The target was a bacterial MerR family transcriptional regulator: MIVSEVAKAAGVSADVVRYYSRIGLLNPGRNPDNGYREYTPQDVVRVSFIRKAKWLGFTLKDVKTILEKADSGESPCGEVRRIITERLQENQQRLDRLNEIQERMERAAESWALLSDSAPGDESICGLIDELACNEEMLDLCAAHKF

The starting design was an 87-residue minibinder: GFNFEALVSFSFFDEEAFKRLKAYIEELIERNSGNPKLKKRLEEIKNSAPYYDADVIAYMLLTFVAENLPEDWEEEKKKILEAAGLQ

The two are predicted to dock like this:
Amino acid sequence: MIVSEVAKAAGVSADVVRYYSRIGLLNPGRNPDNGYREYTPQDVVRVSFIRKAKWLGFTLKDVKTILEKADSGESPCGEVRRIITERLQENQQRLDRLNEIQERMERAAESWALLSDSAPGDESICGLIDELACNEEMLDLCAAHKF
Amino acid sequence: GFNFEALVSFSFFDEEAFKRLKAYIEELIERNSGNPKLKKRLEEIKNSAPYYDADVIAYMLLTFVAENLPEDWEEEKKKILEAAGLQ
């Protein structure tokens, strides 16, 4: 199979197949008659695998490790389970941080609903933010302003 | 020369890299607007960008520069890698 046939069968552009070949995820032979890269149906399986892994959030570095293990005859499934668990933990931490910011913003907006607009002055730019009380979440910020 | 294997550690969740790569593609289209062949290829890369990870887009751009702008290679390679977040 030539590059265009693999790309069509896997549902990707030929640039993707060439890229995967250049970085060693595919290792095609050469056709001795025309010098073109010669792929097999197994290469279509590999491209499809890479695309599914990428969709799940694996990096191409992750995929390279997985494919190398499979190529050696070892099951990569243990590695795959370990990697996805790490990605889930990382994503959950990011979601938790965003949720904390969202909740903090919601509480501020609720407290501001009862406040009048303030004019800027000598020691105040905006009363909504300037009058924000120090609390446990802000202790590090407030500690830097000791008089 | 360039070792494309350096792209394999690239994260596809980098939304800022996509914004920078898109801006770079648009600037490159403008610079090459007087060459219909180059403009057409760059428009194809631009239209492909929403469907692929930033490392594939960087590969397409590096290949484009190597084939069509070889005298600009070092400067454009640096811009592409910076846009993609590799530098």
């Amino acid at each position: 199979m030539i590059v265009s046939e693999v790309a069509k069968a896997a549902g990707v552009s030929a640039d993707v197949v060439r890229y995967y070949s250049r970085i060693g995820l595919l290792n095609p032979g050469r056709n001795p008659d025309n010098g073109y890269r010669e792929y097999t149906p197994q290469d279509v399986v590999r491209v499809s695998f890479i695309r599914k892994a990428k969709w799940l959030g694996f990096t191409l570095k992750d995929v390279k490790t997985i494919l190398e293990k499979a190529d050696s005859g070892e099951s990569p499934c243990g590695e795959v389970r370990r990697i996805i668990t790490e990605r889930l933990q990382e994503n959950q931490q990011r979601l938790d941080r965003l949720n904390e910011i969202q909740e903090r913003m919601e509480r501020a907006a609720e407290s501001w609903a009862l406040l009048s607009d303030s004019a800027p002055g000598d020691e105040s730019i905006c009363g909504l933010i300037d009058e924000l009380a120090c609390n446990e979440e802000m202790l590090d910020l407030c500690a830097a302003h000791k008089f | 020369g360039f070792n494309f294997e350096a792209l394999v550690s690239f994260s596809f969740f980098d939304e800022e890299a996509f914004k920078r790569l898109k801006a770079y593609i648009e600037e490159l289209i403008e610079r090459n607007s007087g060459n219909p062949k180059l403009k057409k290829r760059l428009e194809e890369i631009k239209n492909s960008a929403p469907y692929y990870d930033a490392d594939v887009i960087a590969y397409m751009l590096l290949t484009f520069v190597a084939e069509n702008l070889p005298e600009d290679w070092e400067e454009e390679k640096k811009k592409i890698l910076e846009a993609a977040g590799l530098q």

The site on the target spanned two stretches of chain. One supplied the helical residues V16, Y19 and I23, with the charged D15, R18 and R22 alongside. The other ran from K54 to K64, with a loop at G57, F58 and T59 leading into L60 and K61. All structures and outcomes described here were computed, by predicting each complex and scoring its interface, and none was measured.

## Variant 1: F2W and S9A

The first variant combined F2W, in the binder's opening loop, with S9A in helix 1, and it ranked lower than the starting design. One mutation enlarged an aromatic side chain and the other removed a hydroxyl. Neither design could be placed reliably on the target, so contacts offered no explanation.

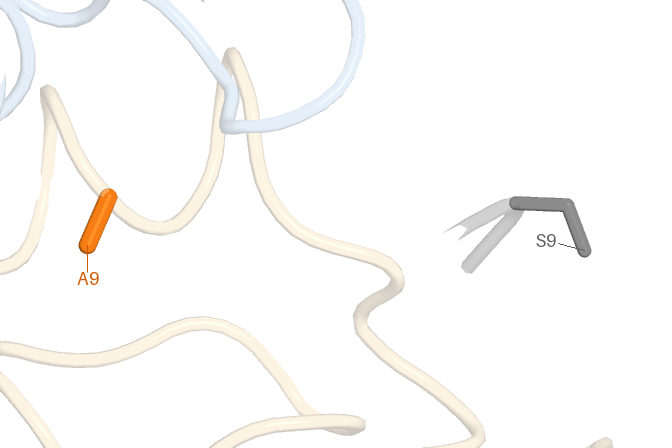
S9A with the old binder laid onto the new pose and no target residue near enough to draw; close-ups show old side chains in gray, new ones in orange and target residues in blue. The close-ups each come from a single predicted structure, whose polar contacts are dashed; the text follows the consensus of the predictions, so the two can differ.

## Variant 2: D55L

D55L, in binder helix 4, was inferior to the start by the score. It exchanged a carboxylate for a nonpolar group of similar shape, but the binding mode was uncertain both before and after. The starting design remained the current lead.

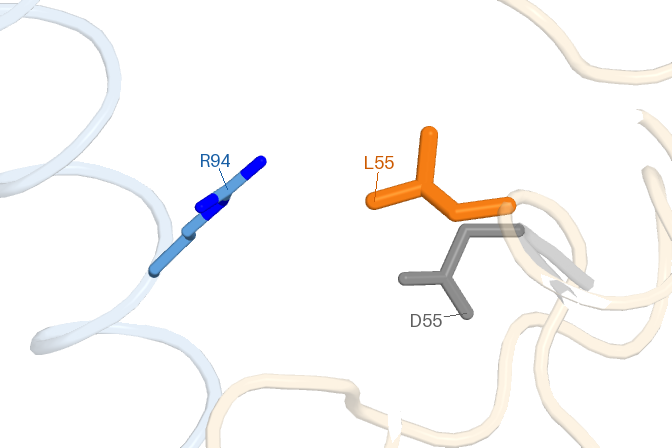
D55L with target R94, the old binder laid onto the new pose.

## Variant 3: F4Y

F4Y added a hydroxyl to a ring in helix 1 and was computed to be favorable, so it was carried forward. The binder now had a well-defined position on the target, with Y4 lying against target R22. Tyrosine can offer arginine both an aromatic face and a polar edge, which may explain why it suited this spot better than phenylalanine.

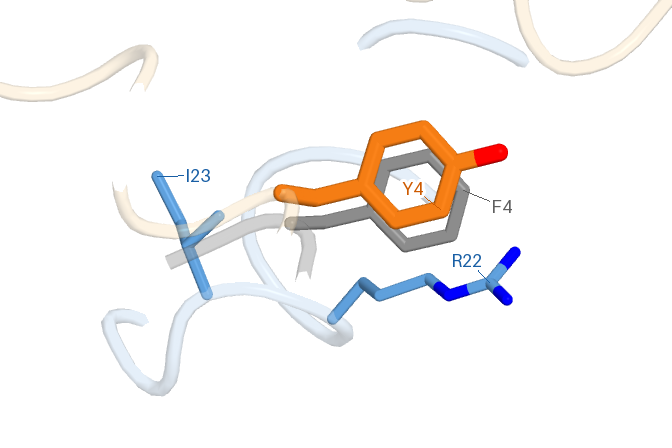
F4Y with target R22 and I23.

## Variant 4: L7K

With L7K in helix 1, the modelled interaction became much weaker. In the current lead, binder L7 rested against target Y19, whereas the lysine variant had no dependable placement. Putting a charge where a nonpolar side chain had met the ring was probably costly, and leucine was retained.

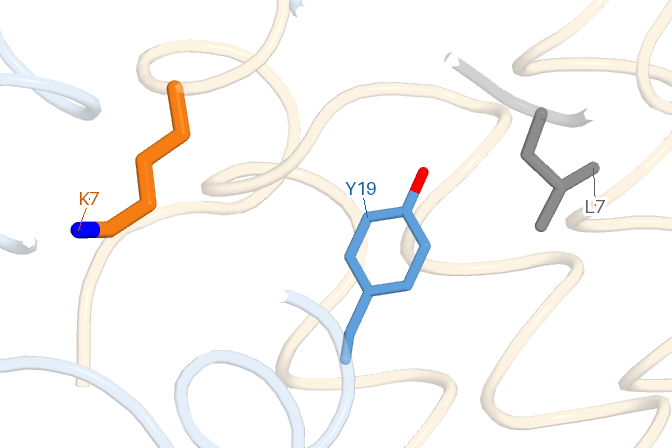
L7K with target Y19, the variant laid onto the earlier design's pose.

## Variant 5: F12P and S33G

The loop mutations F12P and S33G together ranked higher, and both entered the current lead. Binder P12 lay against target G57, as the phenylalanine had, while position 33 made no consistent contact in either form. Elsewhere, binder Y59 gained packing against target R22. Proline may have stiffened the contacting loop, but the gain could not be assigned to either mutation alone.

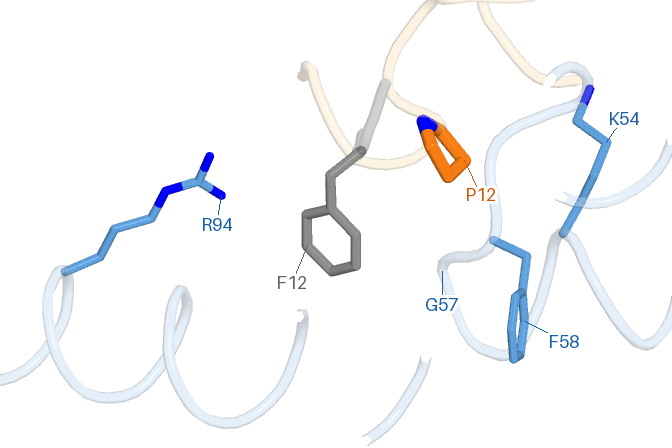
F12P with target K54, G57, F58 and R94.

## Variant 6: V8M

V8M, in helix 1, strengthened the modelled interaction and was kept. Valine had touched target I23, L60 and K61, and methionine preserved these contacts while also reaching K64. A backbone hydrogen bond to target K61 was absent from this model, as was the contact between binder Y59 and target R22. The longer, flexible side chain plausibly filled the space among the aliphatic residues and lysine stems well enough to outweigh those losses.

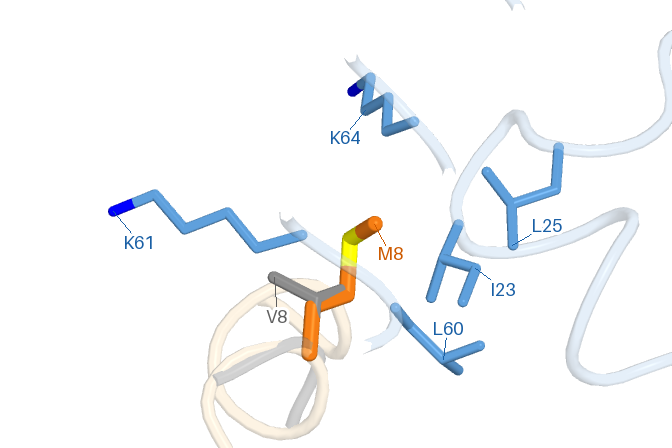
V8M with target I23, L25, L60, K61 and K64.

## Variant 7: D55A

D55A, in helix 4, ranked far below the current lead. Binder D55 had formed a salt bridge with target K54, and it had both hydrogen-bonded to target Y19 and packed against it. Alanine could supply neither polar interaction, and the complex no longer had a trustworthy arrangement. The aspartate, which was retained, appeared to anchor the binder to both stretches of the site.

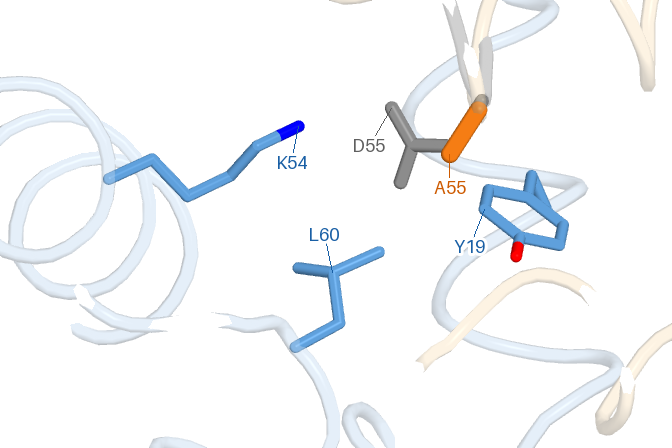
D55A with target Y19, K54 and L60.

## Variant 8: F13H

The loop mutation F13H left the ranking essentially unchanged. Phenylalanine had leaned on target N91; histidine instead lay against target W55 and hydrogen-bonded to the backbone of K54 and W55. Binder P12 also picked up target F58 and T59. These additions brought no net benefit, perhaps because polar groups must give up water to bond with each other. The current lead kept F13.

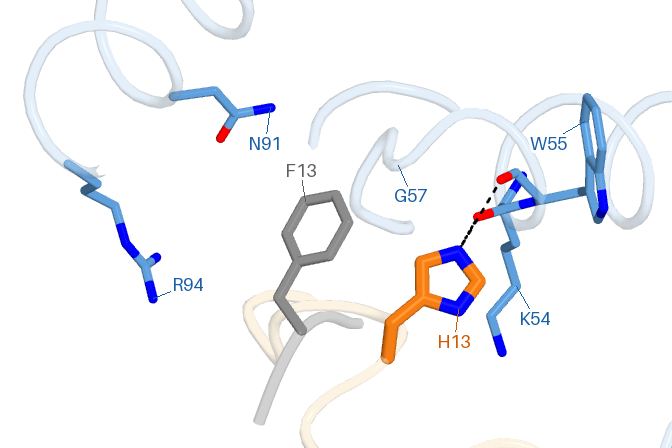
F13H with target K54, W55, G57, N91 and R94.

## Variant 9: Y4W

Y4W, in helix 1, was computed to be about neutral and was not adopted. Tryptophan met target R22 as tyrosine had, and binder Y59 gained contacts with target R18 and R22. Either ring seemed an adequate partner for the arginine. Both carry a polar group that phenylalanine lacks, although that link to the outcomes was only an inference.

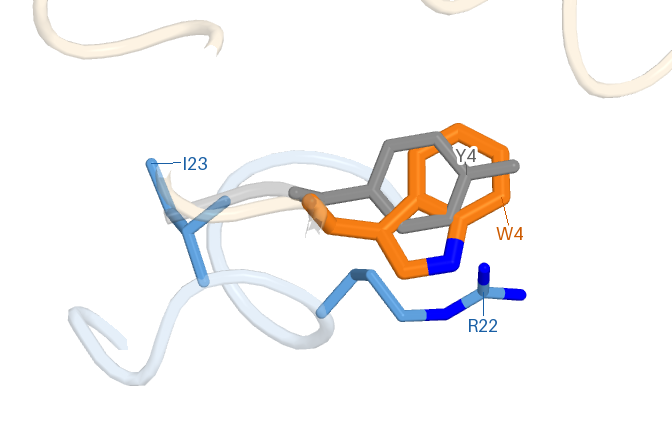
Y4W with target R22 and I23.

## Variant 10: L7I and F13L

Pairing L7I in helix 1 with F13L in the following loop gave a variant far inferior by the score. Binder I7 still met target Y19, but L13 only grazed target N91. Nearby packing shifted: binder F2, Y4 and P12 gained target R22, I23 and K54 respectively, while binder E5 lost target I23. Branching close to the helix backbone or loss of the aromatic ring could have been responsible. Neither mutation was kept.

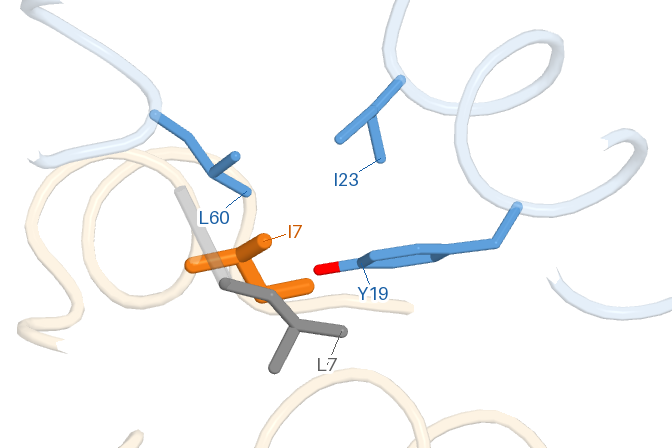
L7I with target Y19, I23 and L60.

## Variant 11: L7A and F10D

L7A in helix 1 and F10D in the adjoining loop were together computed to be strongly unfavorable. In the current lead, L7 lay on target Y19 and F10 just brushed target T59; the variant could not be positioned with any certainty. Lost nonpolar packing at position 7 would agree with the result of L7K, but the new charge at position 10 might also have contributed.

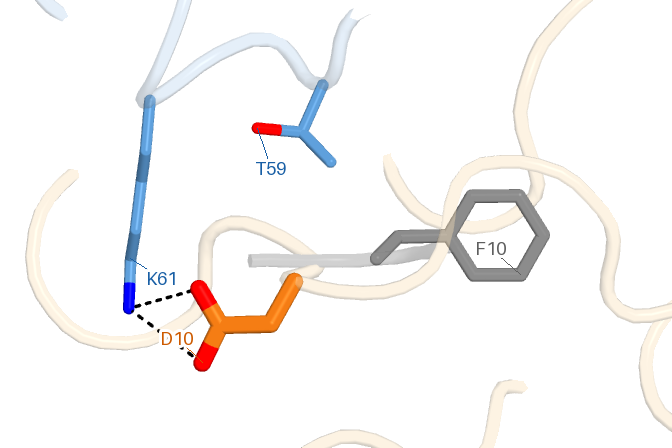
F10D with target T59 and K61.

## Variant 12: Y59W

The modelled interaction weakened sharply with Y59W in helix 4. Binder Y59 had sat against target Y19, and tryptophan kept that contact while extending to target R18. The contacts alone did not account for the decline. Possibly the larger ring fitted poorly here, and tyrosine stayed in the current lead.

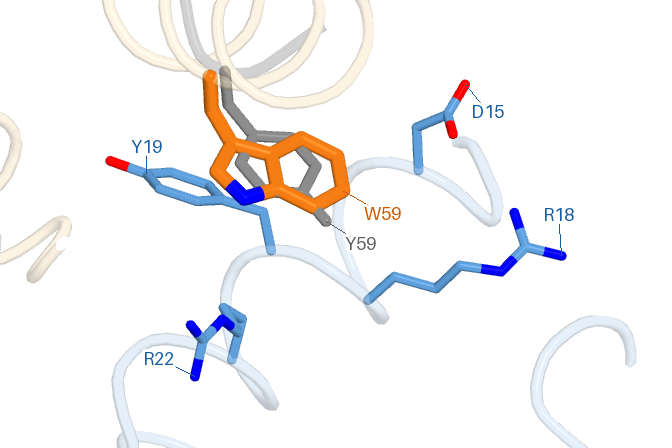
Y59W with target D15, R18, Y19 and R22.

## Variant 13: F10V

F10V, in the loop after helix 1, was superior by the score and joined the current lead. Valine, like phenylalanine, made only glancing contact with target T59. The difference appeared at binder P12, which gained packing against target K54, F58 and T59. The benefit was therefore probably indirect, with a smaller side chain letting the binder's loop settle closer to the target's.

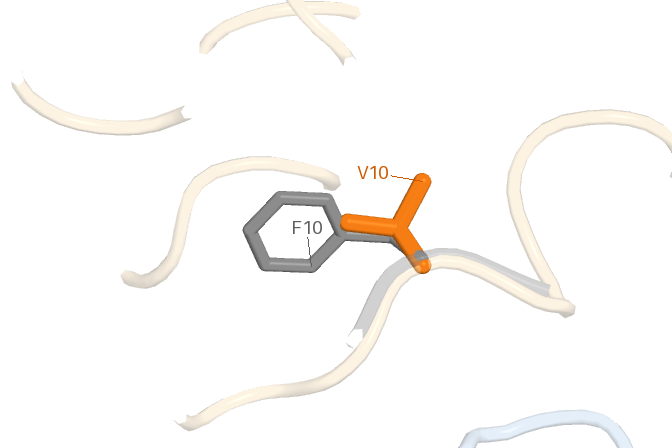
F10V, with no target residue near enough to draw.

## Variant 14: A23P

A23P, in binder helix 2, ranked lower and was discarded. Neither residue had a persistent contact with the target, yet the variant lost a hydrogen bond that binder Y4 made to target R22 in the current lead. Proline lacks the amide hydrogen used in helical bonding, so a distortion of the fold may have spread to the interface.

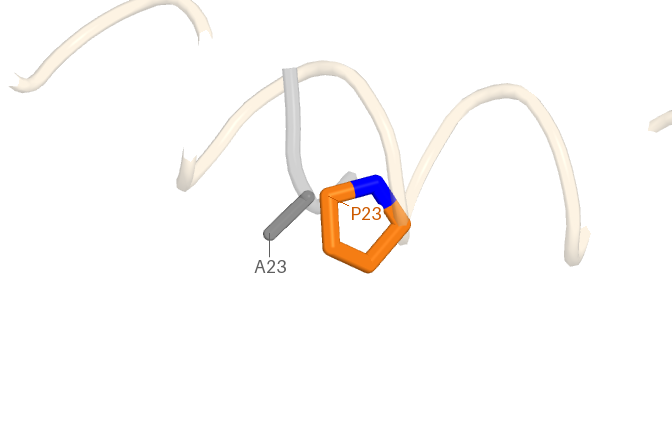
A23P, with no target residue within drawing distance.

## Variant 15: D55A

D55A, now made in the design carrying V10, was again computed to be highly unfavorable. The helix 4 alanine scarcely reached target Y19, and both the hydrogen bond to that residue and the salt bridge to target K54 were gone. Binder V56 also lost its packing against target V16, and binder Y4 its hydrogen bond to target R22. This suggested that the aspartate helped hold other contacts in place.

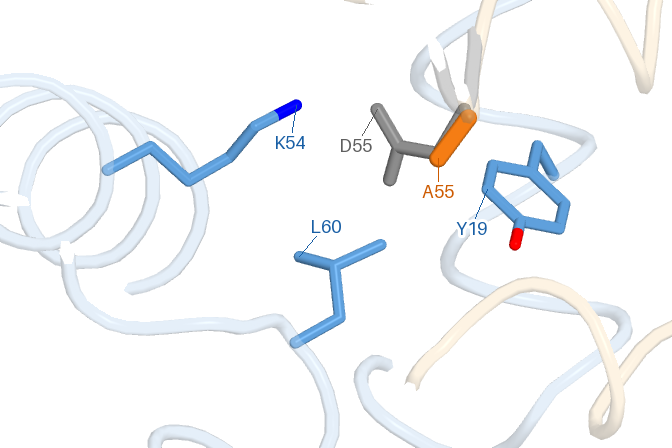
D55A with target Y19, K54 and L60.

## Variant 16: D55N

D55N replaced the same carboxylate with a neutral amide and ranked much lower than the current lead. Asparagine hydrogen-bonded to target K54, but the salt bridge and the contacts with target Y19 disappeared. Binder P12 and D53 also ceased to pack against target K54. Since asparagine is nearly the size of aspartate, the result pointed to a need for the carboxylate's charge and its ability to accept hydrogen bonds.

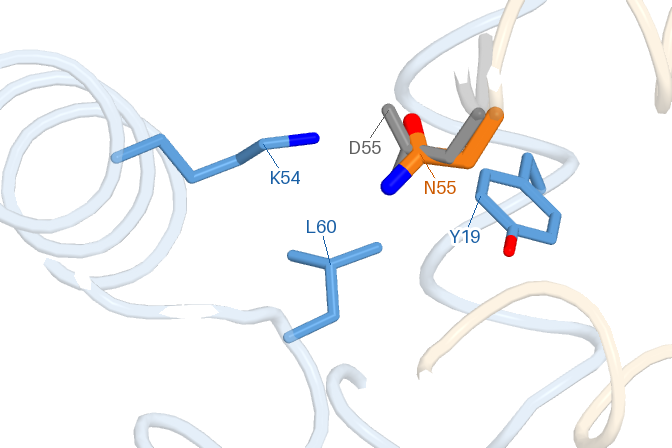
D55N with target Y19, K54 and L60.

## The final design

Variant 13 was the best overall. It carried F4Y, V8M, F10V, F12P and S33G, ranked far higher than the start, and had a confidently predicted interface.

Its sequence was: GFNYEALMSVSPFDEEAFKRLKAYIEELIERNGGNPKLKKRLEEIKNSAPYYDADVIAYMLLTFVAENLPEDWEEEKKKILEAAGLQ

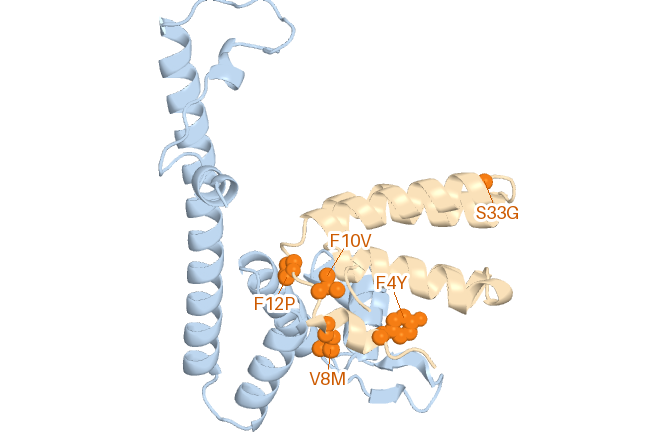
The final complex, with the target in pale blue, the binder in pale orange and side chains that differ from the start as orange spheres.

## What the target favored

The predictions favored a binder that surrounded target Y19 and engaged target K54. Binder D55 did both, and leucine, alanine and asparagine were all inferior there. Binder L7, V56 and Y59 supplied the packing around Y19, while D53 added another salt bridge to K54. Salt bridges from binder E5 to target K64 and from binder R41 to target D15 also appeared in the final model, as did contacts from binder Y52 and M60, though these positions were never varied.

In helix 1, the preference was for tyrosine or tryptophan at position 4, against target R22, and for methionine over valine at position 8. In the final model, M8 lay among target I23, L25, L60, K61 and K64, with backbone hydrogen bonds to L60 and K61. The following loop did best with a compact valine at position 10, alongside P12 against the target's loop and phenylalanine at position 13, where histidine had fared about equally.

The predictions argued against removing the carboxylate at binder position 55, placing lysine at 7, enlarging Y59 to tryptophan or putting proline at position 23 in helix 2. They also disfavored both double mutations involving L7, which left leucine the best-supported choice at that position.